Editing a nanobody against a phage tail assembly protein

The target is a phage tail assembly protein from Campylobacter ureolyticus, possibly a single domain of it: MLKKIELEKIEHIFSDGQRVVLNAPTLAQVRKANNKNDDFDKLTSILVDMSNGAMDEVFINALPISEVTKLNQVVAKFITFDEKN

The starting nanobody, numbered sequentially along its chain: QVKLEESGGGSVQAGGSLRLSCAASGHIDSILAMGWFRQVPGKEREGVARIYSIDSDTWYADSVRDRFTISQDNAKNTVYLQMNSLKLEDTAIYYCTLIDVPPFSPFLTIRVWGQGTQVTVSS

Predicted structure:
Amino acid sequence: MLKKIELEKIEHIFSDGQRVVLNAPTLAQVRKANNKNDDFDKLTSILVDMSNGAMDEVFINALPISEVTKLNQVVAKFITFDEKN
Amino acid sequence: QVKLEESGGGSVQAGGSLRLSCAASGHIDSILAMGWFRQVPGKEREGVARIYSIDSDTWYADSVRDRFTISQDNAKNTVYLQMNSLKLEDTAIYYCTLIDVPPFSPFLTIRVWGQGTQVTVSS
């Protein structure tokens, strides 16, 4: 039986100095996010899961847009393929 | 819509140095990463170096590690490649590349390519 692969993770620091740990998303978490209706719901879903619930929907919906934009780039870095890396 | 303007290519003797520059302009949502690929005619294009906008994290191909340095000026949407200790095998067309990310759609990235600049290393 194959063992679960450990996920890469980073610590993200908000502009006010708050910190959250974000884990690389699993295929299941990406699929769950992609089943949402719009891009904000997709981003919220993946952020909740990558933070293991340390950020919830209430927290994310209350974030300044500038903070959401930074989180969006962090997510994109984890999931973007680079051909012949 | 997005334009990449490369400069700094040319001819140099082995052991020499060149510095490539690439400036992005046009309609850019937000830059995830910029970097360089190279291609020798008749061979596959290969990655050289990449730098991420948000944290300046870098990646280098093994063949150029410790000889090439990538850096960025985010205020100018510009990436630089300092190429030191150049070898004959570094002769290639060097292509600047950019990955653009819509602000709220991390699953929809777009890669843009420059026209390329020739680097020729002679003995």

Every structure and binding outcome here is a computed prediction, and nothing was measured.

Round 1 tries P102L/F107P in the binder's CDR3. P102 hydrogen-bonds through its backbone to target N72, and F107 rests on target V30, A33 and I79. Should we expect a boost in binding?

Result: No, expect a steep decline. The complex cannot be placed reliably. Losing the aromatic ring or reshaping the loop could be responsible.

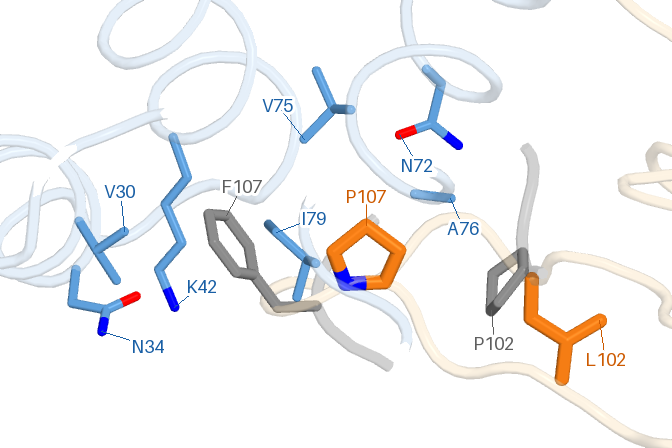
P102L/F107P near target V30, N72 and I79, with old side chains gray, new ones orange and target residues blue. In every panel, a dashed line is a polar contact in that particular model; only those that persist from model to model count as bonds in the text.

Round 2 returns to the start with I54L/S105D. In CDR2, I54 touches target Q73 and V74, while CDR3's S105 hydrogen-bonds to target D39 and, through its backbone, N72. How does binding change?

Result: Predicted binding stays about as it is, and the edits are dropped. L54 shifts to target K70. D105 keeps the backbone bond and touches target D39, but the neighboring negative charges may cancel any benefit.

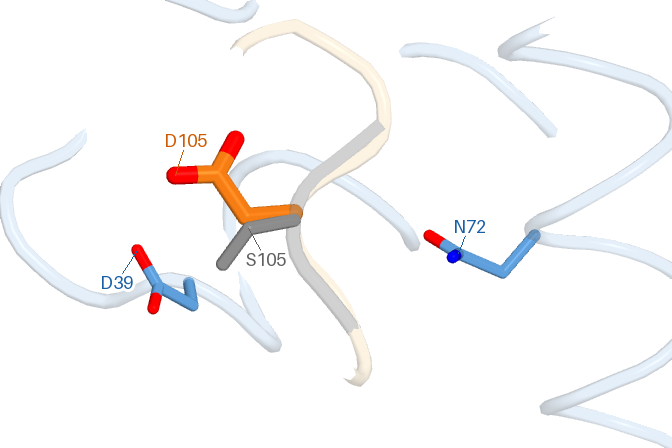
S105D beside target D39 and N72.

Round 3 tries I54Q, putting a polar amide in place of the isoleucine against target Q73 and V74. Does this do anything to binding?

Result: Yes, it is predicted to weaken it greatly. Lost hydrophobic contact may matter, but the docking is too uncertain to tell.

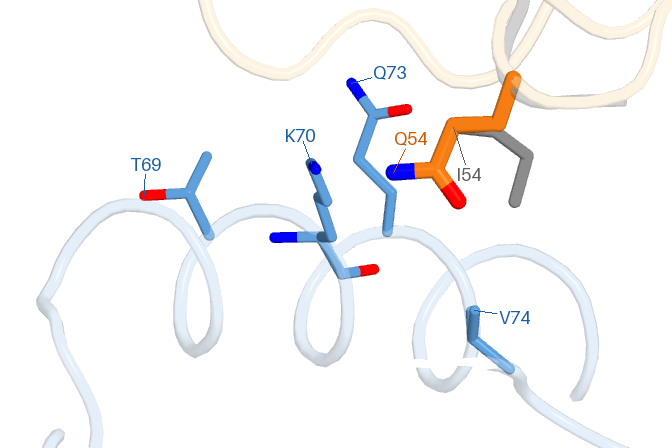
I54Q, laid onto the earlier design's pose, near target K70, Q73 and V74.

Round 4 makes I99L/P102F/F107V/T109R, all in CDR3. I99 touches target T80 and T109 grazes it, P102 bonds to target N72, and F107 covers target V30, A33 and I79. Is a boost likely?

Result: No, expect a large decline, with no dependable binding position. Shrinking F107 is one suspect among the four edits.

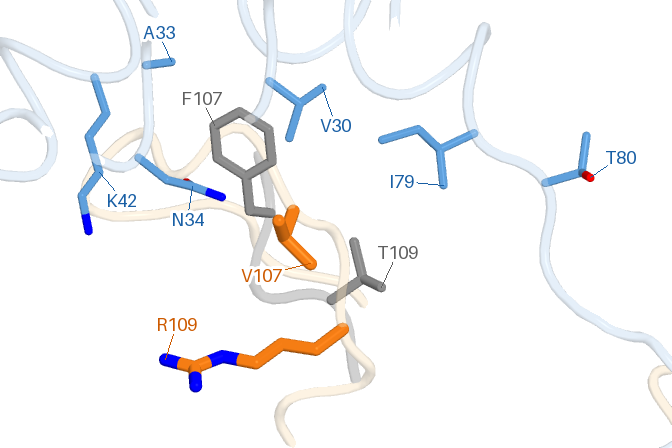
F107V/T109R near target V30, A33, I79 and T80.

Round 5 tries S30R/Y52D/D57A/F104L. CDR1's S30 hydrogen-bonds to target Q73. In CDR2, Y52 leans on target K77 and D57 forms a salt bridge with it. CDR3's F104 meets target F40, I65 and V68. What happens to binding?

Result: Predicted binding erodes, and the pose becomes uncertain. Replacing two partners of target K77 is a plausible cause.

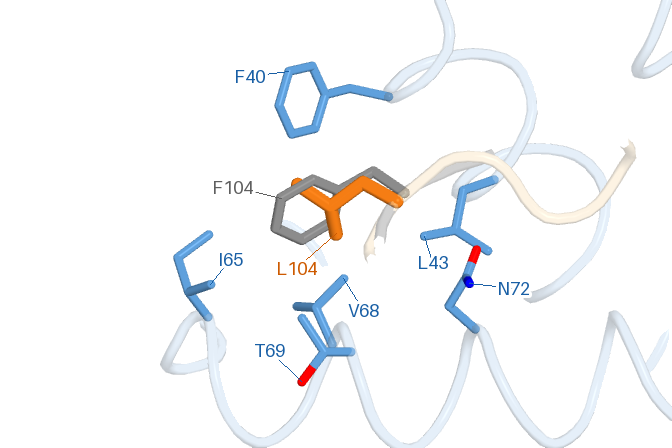
F104L near target F40, I65 and V68.

Round 6 tests F104L alone, again replacing the ring against target F40, I65 and V68. Does it matter?

Result: Not really, the prediction is about neutral, so the start remains the best design so far. L104 keeps target F40 and V68 but loses I65, while binder T109 settles against target T80. A smaller hydrophobic group seems sufficient, suggesting that round 5's decline involved its other edits.

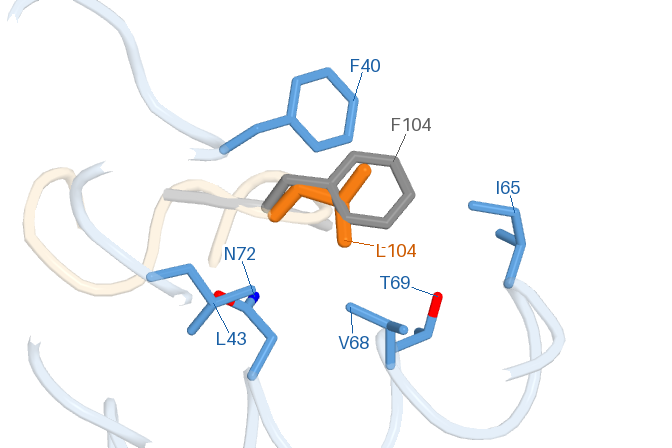
F104L beside target F40, L43, I65 and V68.

Round 7 makes I31V/R50Y/I99V/P106M. CDR1's I31 makes a backbone hydrogen bond to target Q73, CDR2's R50 pairs with target D82, and I99 touches target T80. CDR3's P106 nestles among target L43, N72, V75 and A76. Should we expect tighter binding?

Result: No, expect a decline. No trustworthy pose emerges, though removing a salt bridge and a rigid proline could both hurt.

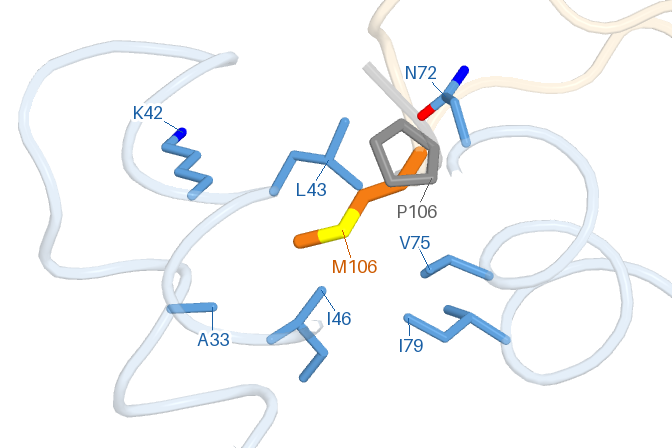
P106M near target L43, N72 and V75.

Round 8 tries I54V/P106R, changing the residue against target Q73 and V74 and the proline among target L43, N72, V75 and A76. How does binding respond?

Result: It erodes sharply in the prediction, and the binder's placement is unclear. A long, charged arginine probably suits the proline's largely hydrophobic site poorly.

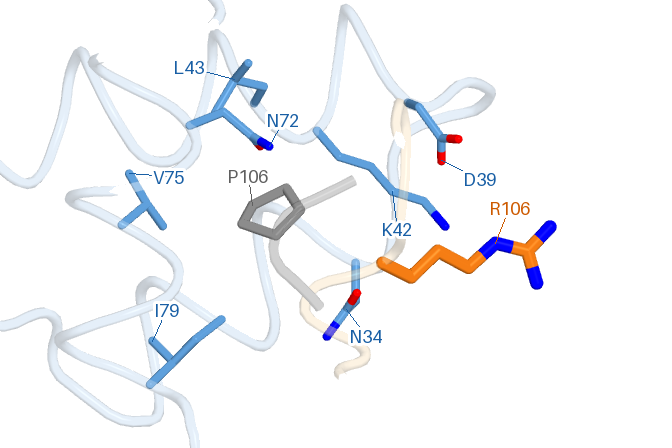
P106R, laid onto the earlier design's pose, near target K42, L43 and V75.

Round 9 makes P103M/F107T in CDR3. P103 only brushes target N72, while F107 lies on target V30, A33 and I79. Is there any effect?

Result: Yes, predicted binding weakens, without a reliable pose. Small, polar threonine may cover that hydrophobic patch poorly, though the proline edit could contribute.

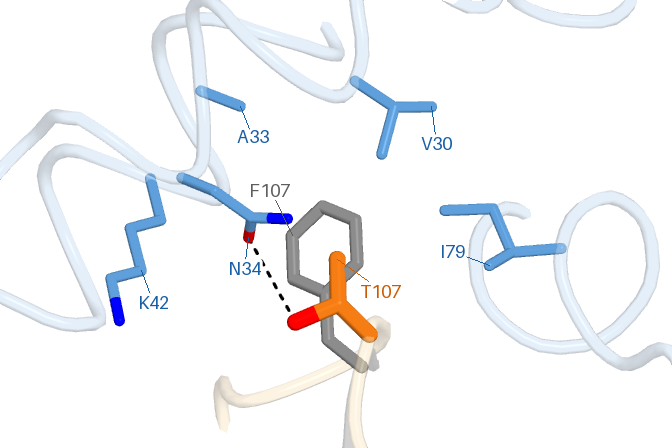
F107T near target V30, A33 and I79.

Round 10 tries S105N, changing the serine that hydrogen-bonds to target D39 and, by its backbone, N72. Should we expect a boost?

Result: Yes, a boost is likely, and this becomes the best design so far. N105 keeps both bonds and also rests against target D39, although binder I99 loosens from target T80. The neutral amide probably adds contact without aspartate's repulsion.

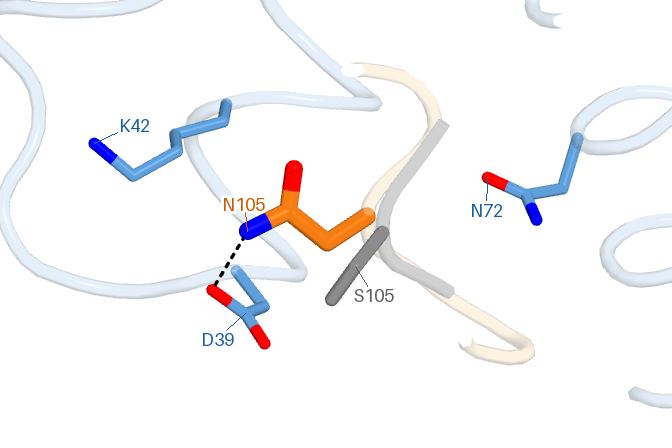
S105N beside target D39, K42 and N72.

Round 11 adds I99P/F107L to that design. I99 now only skims target T80, and F107 contacts target V30, A33, I46 and I79. How does binding change?

Result: Predicted binding erodes greatly. P99 reaches target T80 and binder F104 gains contacts, but L107 keeps only target V30 and I79. Binder I31 and P103 lose backbone bonds to target Q73 and N72, respectively. An underfilled patch or a distorted loop could explain the decline.

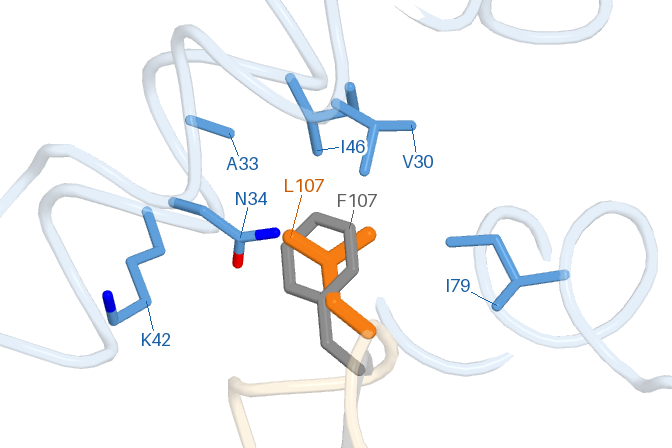
F107L near target V30, A33, I46 and I79.

Round 12 tries D29L in CDR1, where the aspartate has no lasting contact with the target. Does it do anything at all?

Result: Yes, it strengthens predicted binding and is carried forward alongside S105N. L29 makes no lasting contact either, so the contacts do not explain the gain.

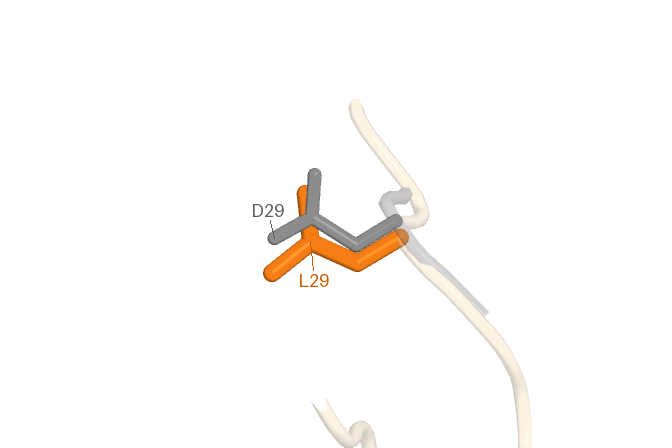
D29L, with no target residue close enough to draw.

Round 13 tries L32G in CDR1, where leucine lies across target Q73, A76, K77 and T80. Is a boost likely?

Result: No, expect a decline. G32 scarcely reaches target Q73, and binder P103 loses its backbone bond to target N72. Leucine's bulk probably helps seat the binder on this helix.

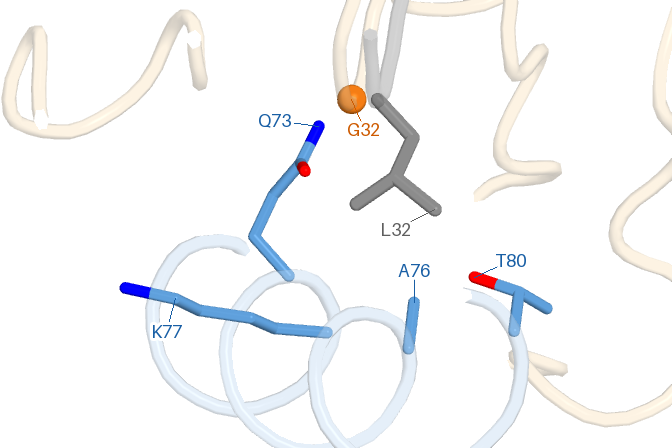
L32G near target Q73, A76, K77 and T80.

Round 14 tests P106I, replacing the proline among target L43, N72, V75 and A76. What does this do to binding?

Result: Predicted binding erodes sharply. I106 touches target I46, V75 and I79 instead, while binder N105 loses its backbone bond to target N72 and binder F107 leaves target I46. Hydrophobicity alone seems insufficient, and proline's compact ring may hold the loop in shape.

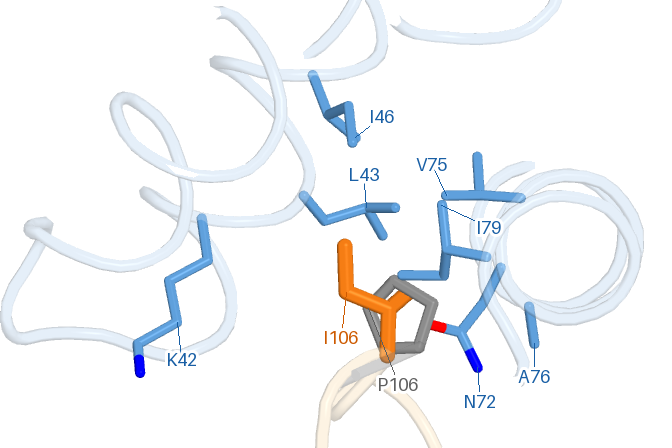
P106I near target L43, I46, V75 and I79.

Round 15 makes I54Q/W59Y in CDR2. At this stage I54 touches target Q73 and W59 touches target K84. Does the pair affect binding?

Result: Yes, it strengthens predicted binding, and both edits are kept. Q54 touches target K70 and Q73 and hydrogen-bonds to the K70 backbone. Y59 rests on target F81, and binder R50 reaches target N85. Since I54Q alone fared much worse in round 3, glutamine's value may depend on Y59 or the edits kept since.

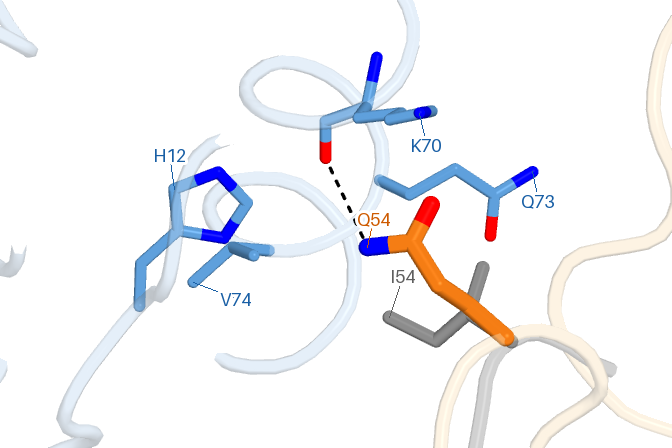
I54Q near target K70, Q73 and V74.

Round 16 tries V101S in CDR3, where valine sits against target A76. Should we expect a boost?

Result: No, expect a decline. S101 only grazes target N72 and A76, and binder Q54 slips off target Q73. A small hydroxyl group probably matches alanine's methyl less well than valine does.

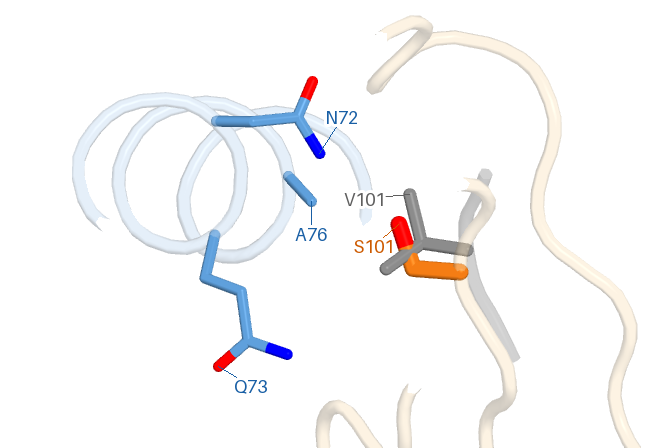
V101S near target N72, Q73 and A76.

Round 17 makes T58A/P102S/F107W/I110K. Neither T58 in CDR2 nor I110 in CDR3 steadily touches the target. P102 makes its backbone bond to target N72, and F107 covers target V30, A33, I46 and I79. How does binding change?

Result: Predicted binding improves, and all four edits are kept. W107 holds the same patch and adds target K42, S102 preserves the backbone bond, and binder P106 gains target I79. A58 and K110 make no steady contact. The larger ring plausibly fills the site better, but no edit can be credited alone.

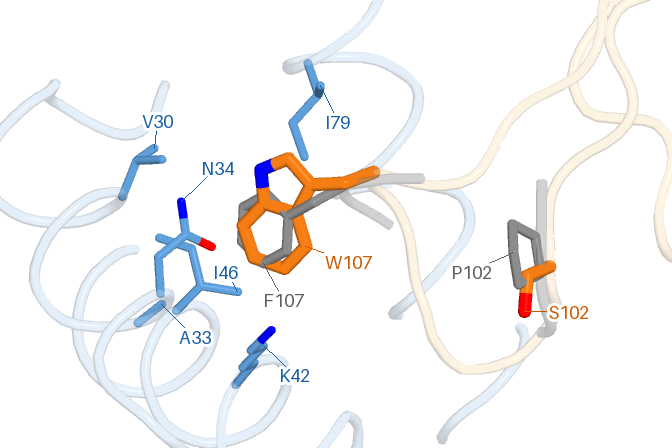
P102S/F107W, with target V30, A33, K42, I46 and I79.

The best design overall carries D29L/I54Q/T58A/W59Y/P102S/S105N/F107W/I110K. It has a confidently modelled interface and is predicted to bind far better than the start: QVKLEESGGGSVQAGGSLRLSCAASGHILSILAMGWFRQVPGKEREGVARIYSQDSDAYYADSVRDRFTISQDNAKNTVYLQMNSLKLEDTAIYYCTLIDVSPFNPWLTKRVWGQGTQVTVSS

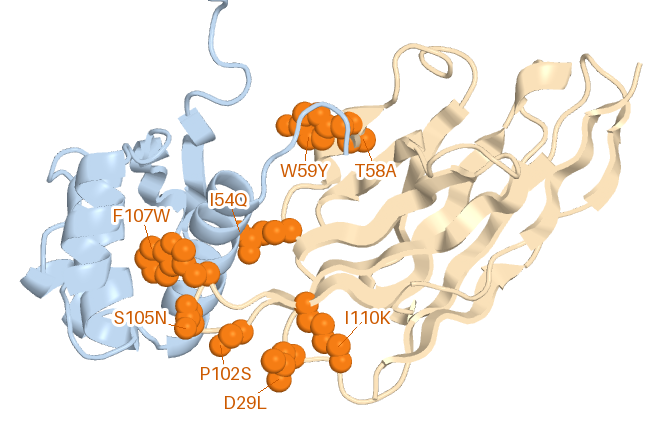
The final complex, with the target pale blue, the binder pale orange and side chains that differ from the start as orange spheres.

Against this target, the predictions favor a CDR3 that lays hydrophobic side chains on the helices. That means a large aromatic at binder 107 for target V30, A33, I46 and I79, proline at 106 against target L43 and V75, and phenylalanine or leucine at 104 against target F40 and V68. Neutral asparagine at binder 105 suits target D39, and the loop's backbone should keep its hydrogen bonds to target N72.

Around that core, the predictions favor binder L32 and V101 against target A76. The best design also retains binder S30 and I31 bonding to target Q73, and Y52, D55 and D57 around target K77. Binder Q54 fits beside target K70 in this design, but is not a safe edit in isolation. Avoid replacing binder P106 or stripping hydrophobic bulk from 32 and 101, and be wary of shrinking 107, since every variant that did so was predicted to bind worse.